# Mutating a nanobody against a Rhodoferax koreense cellulose synthase

The target was a protein annotated as cellulose synthase from Rhodoferax koreense, and the sequence used may represent a single domain.

Target sequence: MQSLIQIFKLDEVKKGIAKKTGNPYEIHTAQAALIDENGQIDTVGVLDIPPALREKVQPGLYAGSFAMKTNFQSGRIESVLTGLVPHVVRAAPPAPSTPAAKA

The site combined a largely hydrophobic strand surface, an adjoining loop and a stretch leading into the C-terminal tail. The binder was a 121-residue nanobody.

Starting sequence: QVQLVESGGGLVQAGGSLRLSCAASGFTISSYAAWWYRQAPGKEREWVAAINSADDSTWYADSVKGRFTISRDNAKNTVYLQMNSLKPEDTAVYYCNVFRLDSSGEVSFYWGQGTQVTVSA

The predicted pose of the binder on its target:
């Protein structure tokens, strides 16, 4: 089952200093919708974007990969985005399949 | 030919209301999820509202929740955005977008050209 993600916008990066280590950290999020295999909106919300992926991300449609990982600070198992592949959008399919775009 | 056209924008005083329409021609909007976005001058485009095709479930950005309502009228092939209690910060060009995944796995994805909403103090 492929997970589609519509990214609306990247949020402003939040930066801080970890109290225990003094190390800087950054929080990267996006406003996004998760779309099911039938093209219906499953949910809309805030998606954590791994910093390694942020530089490649802009608003658009993606195929997303997730893995279950332990959050080091809370100890909770959570779903973490691990990959984003731009979904090739053929909104102008071969002209005959849509009444006007065909032309 | 395929078109998605927004209308209903204009100038309105703060506290007022507008109803935006997003009319589809050349295709049937009933099988599409629909979205409203807006973009103010000098700012990034912002998602506003969404409506599913199957069950008409709706979602709203926090900034408009309680004031805006997205709806659809499949008989008129149109999606609406009712905007109440408008504020100057709602001033933007509003865009309609529709999305569908067909049985072959192909995405159909259309944007309108936008309609200007200006809210004066």
């Amino acid at each position: 089952m492929q997970s589609l993600i519509q990214i609306f916008k990247l949020d402003e990066v939040k930066k801080g200093i970890a109290k225990k280590t003094g190390n800087p950290y950054e929080i990267h999020t996006a406003q996004a919708a998760l779309i099911d295999e039938n093209g219906q909106i499953d949910t809309v919300g805030v998606l954590d974007i791994p910093p390694a992926l942020r530089e490649k991300v802009q608003p658009g449609l993606y195929a997303g990969s997730f893995a279950m990982k332990t959050n080091f600070q809370s100890g909770r198992i959570e779903s973490v985005l691990t990959g984003l592949v731009p979904h090739v959008v053929r909104a102008a399919p071969p002209a005959p399949s849509t009444p006007a775009a065909k032309a | 030919q395929v078109q998605l056209v927004e209308s209903g924008g204009g100038l309105v005083q703060a506290g007022g209301s507008l109803r935006l329409s997003c009319a589809a021609s050349g295709f049937t909007i009933s099988s599409y999820a629909a979205w409203w976005y807006r973009q103010a001058p000098g700012k990034e485009r912002e998602w506003v509202a969404a409506i599913n095709s199957a069950d008409d479930s709706t979602w709203y950005a926090d900034s408009v929740k309680g004031r805006f309502t997205i709806s659809r009228d499949n008989a008129k092939n149109t999606v609406y955005l009712q905007m109440n209690s408008l504020k100057p910060e709602d001033t933007a060009v509003y865009y309609c977008n529709v999305f569908r995944l067909d049985s072959s796995g192909e995405v159909s994805f259309y944007w309108g050209q936008g309609t200007q909403v200006t809210v004066s103090a």

Numbering is sequential along each chain and follows no antibody scheme. Initially, the binder's Trp35, Trp47 and Trp59 covered a patch around target Phe8, Ile41 and Val44. CDR2 hydrogen-bonded to target Gln40 and Ile41, while CDR3 lay across target Leu4, Ile35, Leu61 and Val89.

All structures and binding outcomes here were computed, not measured. Each trial was made from, and compared with, the best design so far, called the reference.

## Trial 1: Ala50Val and Tyr110Thr

Ala50Val with Tyr110Thr underperformed in silico and was dropped. In CDR2, Ala50 had only grazed target Ile41, and Tyr110 in CDR3 had no regular partner. The variant could not be placed reliably, leaving the cause unclear.

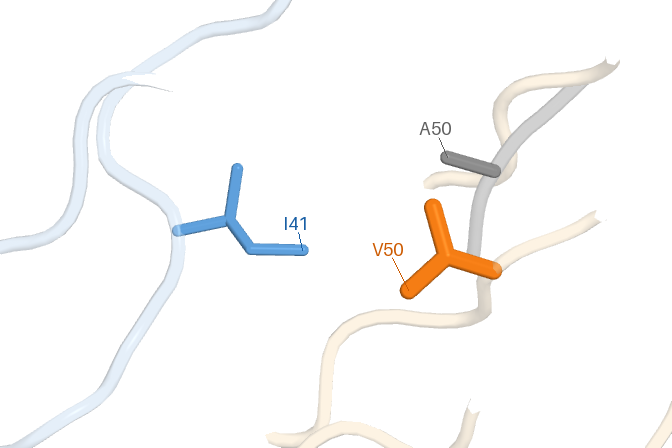
Ala50Val beside target Ile41, with the old side chain gray, the new one orange and the target blue. These views use one predicted model apiece and draw its polar contacts as dashes; a bond that most other predictions lack is treated as absent in the text.

## Trial 2: Asp102Tyr

Asp102Tyr was predicted to bind better and became the reference. Neither side chain at this CDR3 position held a steady contact, but the pose shifted and the binder's Gly105 backbone gained a hydrogen bond to target His87. The benefit may have been indirect, through loop shape or the removal of a charge.

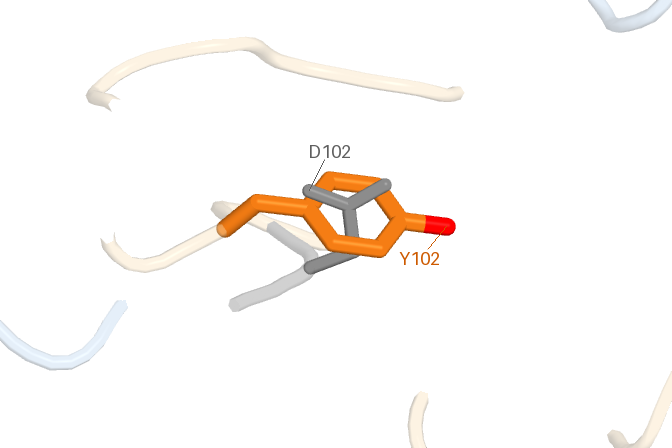
Asp102Tyr, with no target residue near enough to be drawn.

## Trial 3: Glu106Asp and Val107Phe

With Glu106Asp and Val107Phe, predicted affinity decreased sharply, and the reference stood. In CDR3, Glu106 had formed a salt bridge with target Arg90, while Val107 rested against target Leu61. No dependable pose emerged. The shorter acid might have fallen short of its partner, or the ring might have been too bulky.

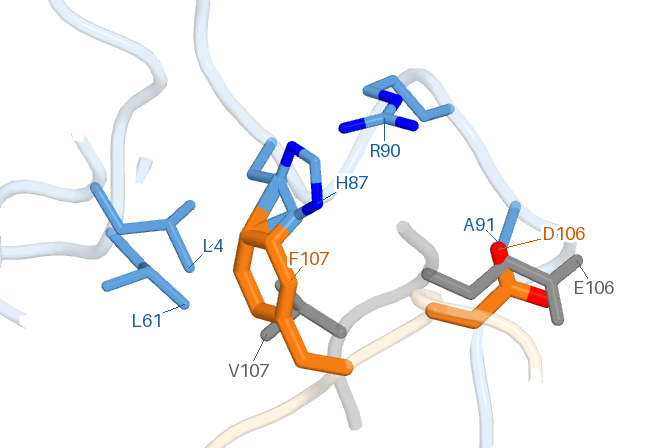
Val107Phe and Glu106Asp near target Leu61, His87 and Arg90.

## Trial 4: Trp59Phe

Trp59Phe outperformed the reference in silico and was kept. The smaller CDR2 ring still lay against target Ile41 and Val44. Elsewhere, binder Trp35 reached target Gln6, and binder Phe109 reached target Ala91. Phenylalanine perhaps covered the same hydrophobic patch while letting the interface settle closer.

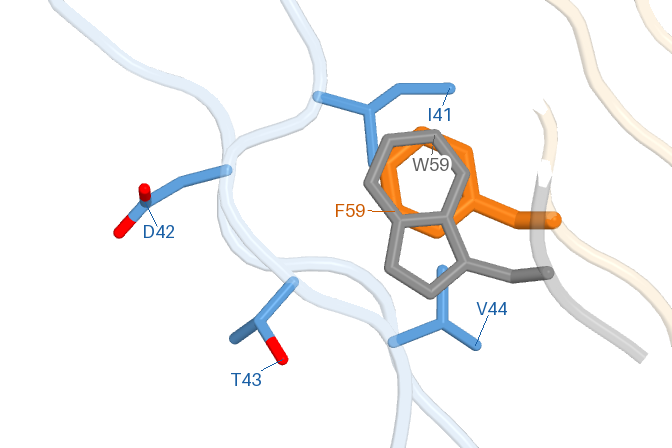
Trp59Phe beside target Ile41 through Val44.

## Trial 5: Phe59Met and Phe109Ile

Phe59Met with Phe109Ile was inferior by the score and was set aside. Met59 kept target Ile41 but exchanged Val44 for Thr43, and Ile109 in CDR3 kept target Val89 but lost Ala91. The pose shifted, making some contacts and breaking others, including binder Trp35 against target Ile35. The loss of either ring could have been responsible.

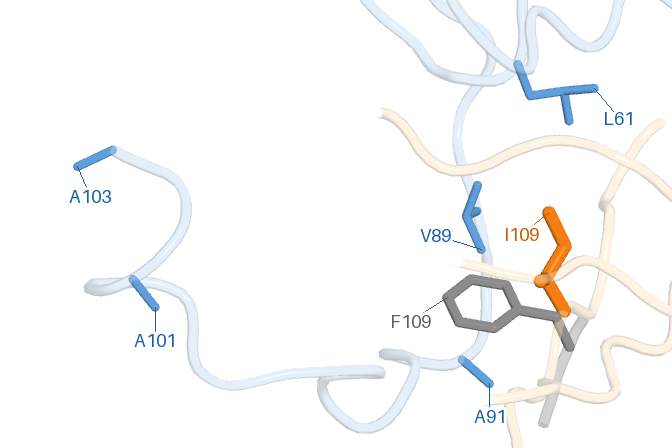
Phe109Ile near target Leu61, Val89 and Ala91.

## Trial 6: Ala33Val and Glu106Trp

Ala33Val and Glu106Trp together were predicted to stabilize the complex, and both were carried forward. In CDR1, Ala33 had merely brushed target Gly39, whereas valine settled against target Gln40 and Ile41. Glu106 had by now scarcely reached target Arg90, and Trp106 found no consistent partner. Better filling beside the target loop is a plausible explanation, although neither mutation was tested alone.

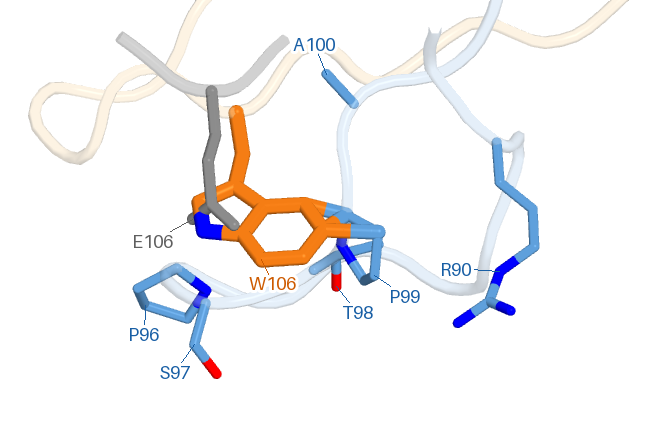
Glu106Trp with target Arg90 and Pro96 through Ala100.

## Trial 7: Asn52Gly

Asn52Gly was predicted to bind far worse and was discarded. Asn52 in CDR2 had nestled against target Gln40 and Ile41 and hydrogen-bonded to the latter's backbone. Glycine lost that bond and hardly met either residue, and binder Val33 lost target Gln40 too. The asparagine appeared to anchor this loop.

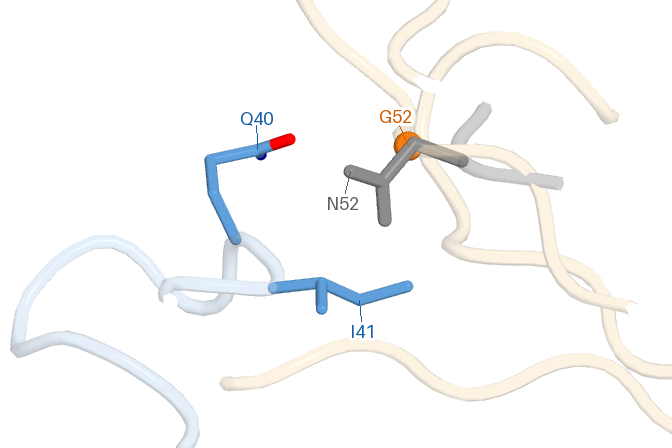
Asn52Gly beside target Gln40 and Ile41.

## Trial 8: Ser104Leu

Ser104Leu left predicted affinity essentially unchanged, so serine stayed. Neither residue engaged the target steadily from this CDR3 position, suggesting that the added hydrophobic surface had nothing to cover. Binder Phe109 lost target Ala91 without evident cost.

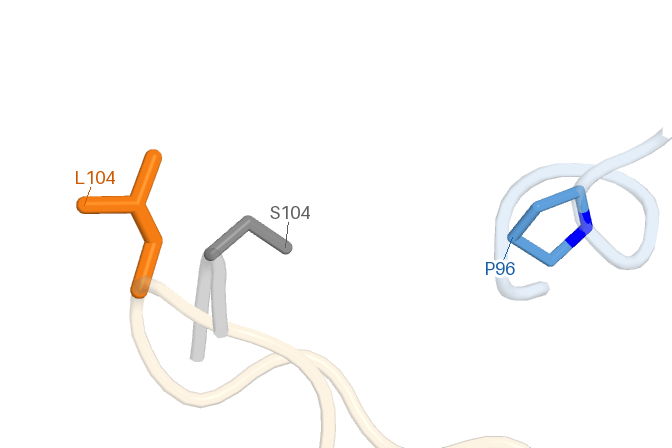
Ser104Leu near target Pro96.

## Trial 9: Asn52Glu

Asn52Glu underperformed badly in silico and was rejected. Asparagine's hydrogen bond to the target Ile41 backbone may have been hard to replace, since glutamate is longer, charged and lacks a side-chain donor. No trustworthy pose was available to confirm this.

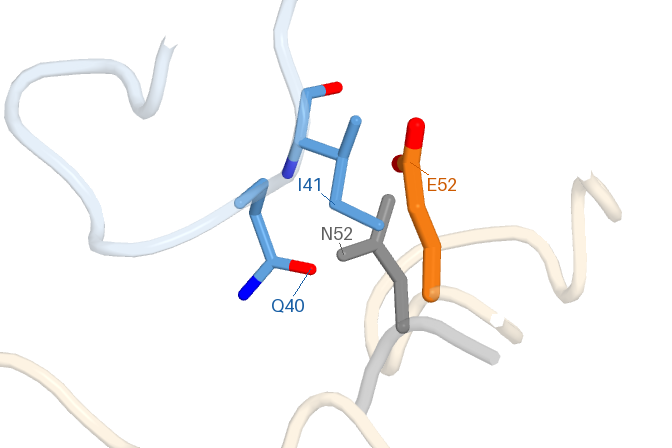
Asn52Glu with target Gln40 and Ile41.

## Trial 10: Asn52Gln

Asn52Gln lowered predicted affinity, and asparagine was retained. Glutamine preserved the packing on target Gln40 and Ile41 and the backbone hydrogen bond, which may explain why it cost less than glycine or glutamate. Its extra methylene perhaps disturbed the fit: binder Phe109 lost target Ala91, while binder Val2 picked up target Pro93.

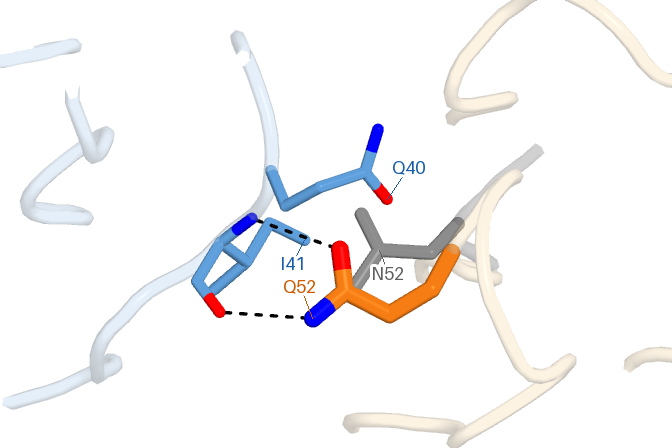
Asn52Gln next to target Gln40 and Ile41.

## Trial 11: Phe109Arg and Tyr110Ile

Phe109Arg with Tyr110Ile was superior by the score and became the reference. Phe109 had leaned on target Val89 and Ala91. Arginine, with its aliphatic stem and polar tip, kept Val89, hydrogen-bonded to target Gln6 and paired backbone to backbone with target Arg90. Ile110 gave up the tyrosine's packing and hydrogen bond at target Ala92 and only skimmed Ala91.

Binder Trp106 now bonded to that Ala92 backbone, and both it and binder Tyr102 met target Pro94. The gain probably reflected this wider rearrangement of CDR3 contacts and cannot be assigned to either mutation.

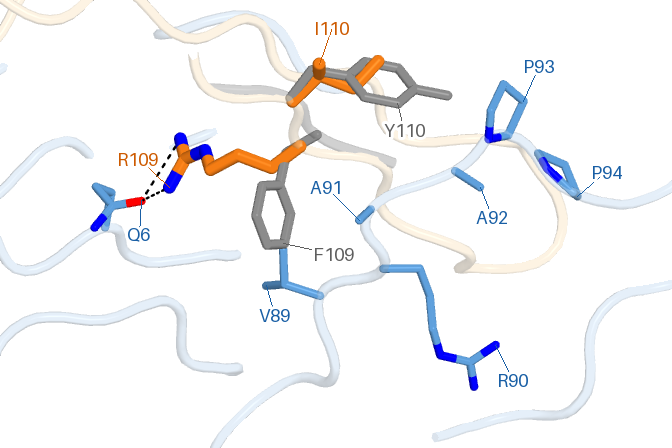
Phe109Arg and Tyr110Ile with target Gln6 and Val89 through Pro94.

## Trial 12: Ala50Tyr and Arg109Gly

Ala50Tyr with Arg109Gly was predicted to destabilize the complex severely, and neither was kept. The variant had no reliable pose. Glycine removed the side chain that had engaged target Gln6 and Val89, while tyrosine may have crowded target Ile41, which alanine had just touched. Either could account for the loss.

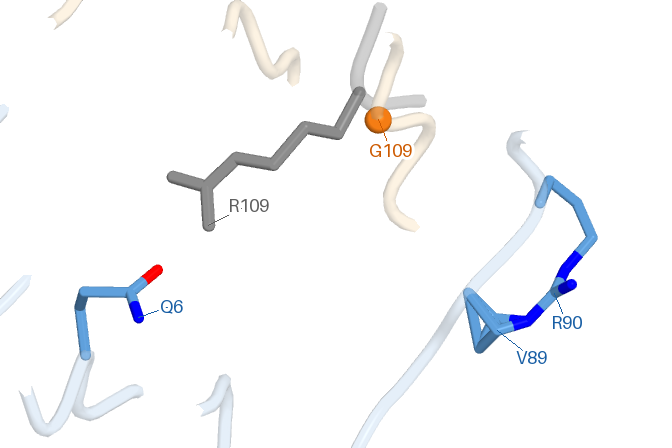
Arg109Gly with target Gln6, Val89 and Arg90.

## Trial 13: Phe99Leu

After Phe99Leu, predicted affinity fell steeply, so phenylalanine remained. This CDR3 ring had bridged target Ile35, Gly39 and Leu61. Leucine instead met target Gln6, Phe8 and Ile41 in a different pose, suggesting that hydrophobicity alone could not substitute for the ring's size and shape.

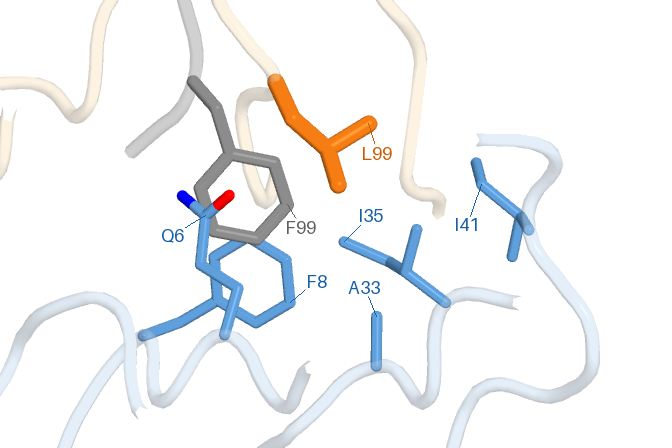
Phe99Leu near target Gln6, Phe8, Ile35 and Ile41, with the old binder laid onto the new pose.

## Trial 14: Ser53Thr and Trp106Lys

The variant carrying Ser53Thr and Trp106Lys was predicted to bind worse and went no further. Thr53 in CDR2 preserved serine's hydrogen bonds to target Gln40. Lys106 lost tryptophan's hold on target Arg90, Ala92, Pro93 and Pro94, and binder Tyr102 and Val107 also lost contacts along that stretch. This points toward position 106, though the mutations were not separated.

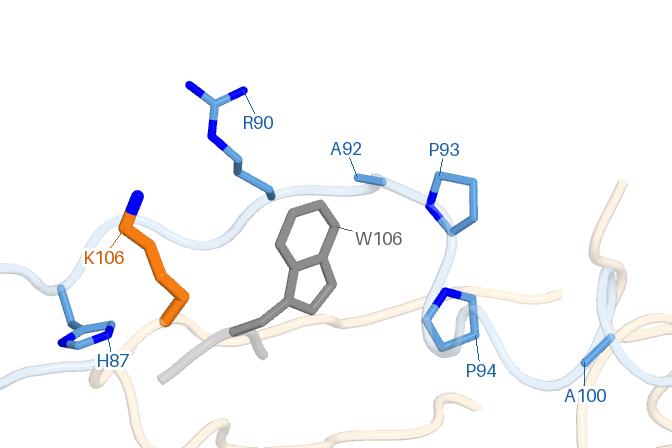
Trp106Lys near target Arg90, Ala92, Pro93 and Pro94.

## Trial 15: Phe59Trp and Tyr102Asp

Phe59Trp and Tyr102Asp, both reversions, together underperformed in silico and were not adopted. Position 59 still covered target Ile41 and Val44. Asp102 lost target Pro94 and only brushed Arg90, while binder Trp106 released target Ala92, Pro93 and Pro94. The result agreed with the earlier single mutations, and Tyr102 may have helped hold the tail against Trp106.

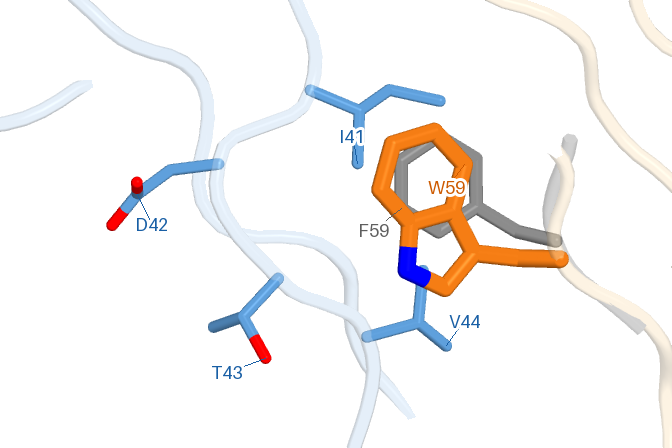
Phe59Trp beside target Ile41 through Val44.

## Trial 16: Asn52Ile and Tyr102Ser

Asn52Ile with Tyr102Ser was far inferior by the score, leaving the reference in place. No convincing pose was found. Isoleucine's side chain cannot hydrogen-bond to the target Ile41 backbone, and serine lacks the ring that had met target Pro94, so both may have contributed.

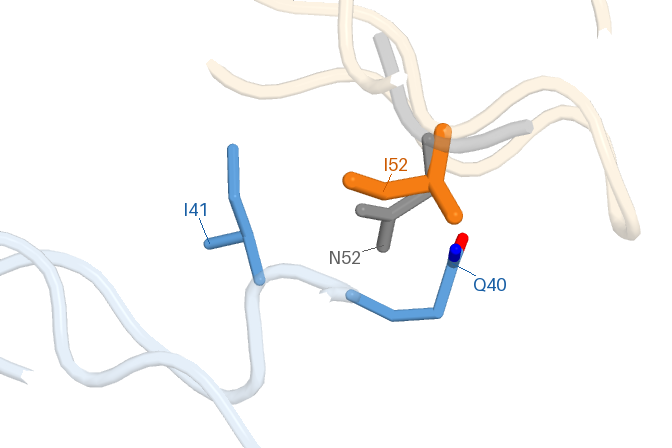
Asn52Ile beside target Gln40 and Ile41, with the variant laid onto the earlier design's pose.

## The final design

The best design came from trial 11 and carried Ala33Val, Trp59Phe, Asp102Tyr, Glu106Trp, Phe109Arg and Tyr110Ile. It was predicted to bind far better than the start, with a confidently modelled interface.

Final sequence: QVQLVESGGGLVQAGGSLRLSCAASGFTISSYVAWWYRQAPGKEREWVAAINSADDSTFYADSVKGRFTISRDNAKNTVYLQMNSLKPEDTAVYYCNVFRLYSSGWVSRIWGQGTQVTVSA

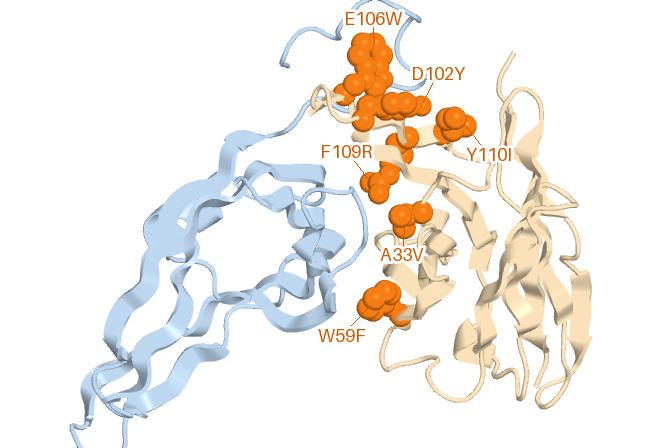
The final complex, with the target pale blue, the binder pale orange and the side chains that differ from the start as orange spheres.

## What this target wants from a binder

The predictions favored aromatic cover for the hydrophobic strands. Binder position 99, over target Ile35 and Leu61, preferred phenylalanine to leucine, and position 59, over target Ile41 and Val44, preferred it to tryptophan. The binder's Trp35 and Trp47 completed this surface but were never varied.

At target Gln40 and Ile41, the models favored the short amide of binder Asn52, supported by hydrogen bonds from Ser53 and Ala54 and packing from Val33. In CDR3 they favored Tyr102 and Trp106 against the target's tail prolines, a compact Val107, and Arg109 spanning target Val89 and Gln6. The evidence for binder positions 33, 106, 107 and 109 came only from paired mutations.

The clearest changes to avoid, by these predictions, were replacing the binder's Asn52 and shrinking its Phe99. More tentatively, they argued against enlarging its Ala50 or Val107 and against stripping the rings from its positions 102 and 106.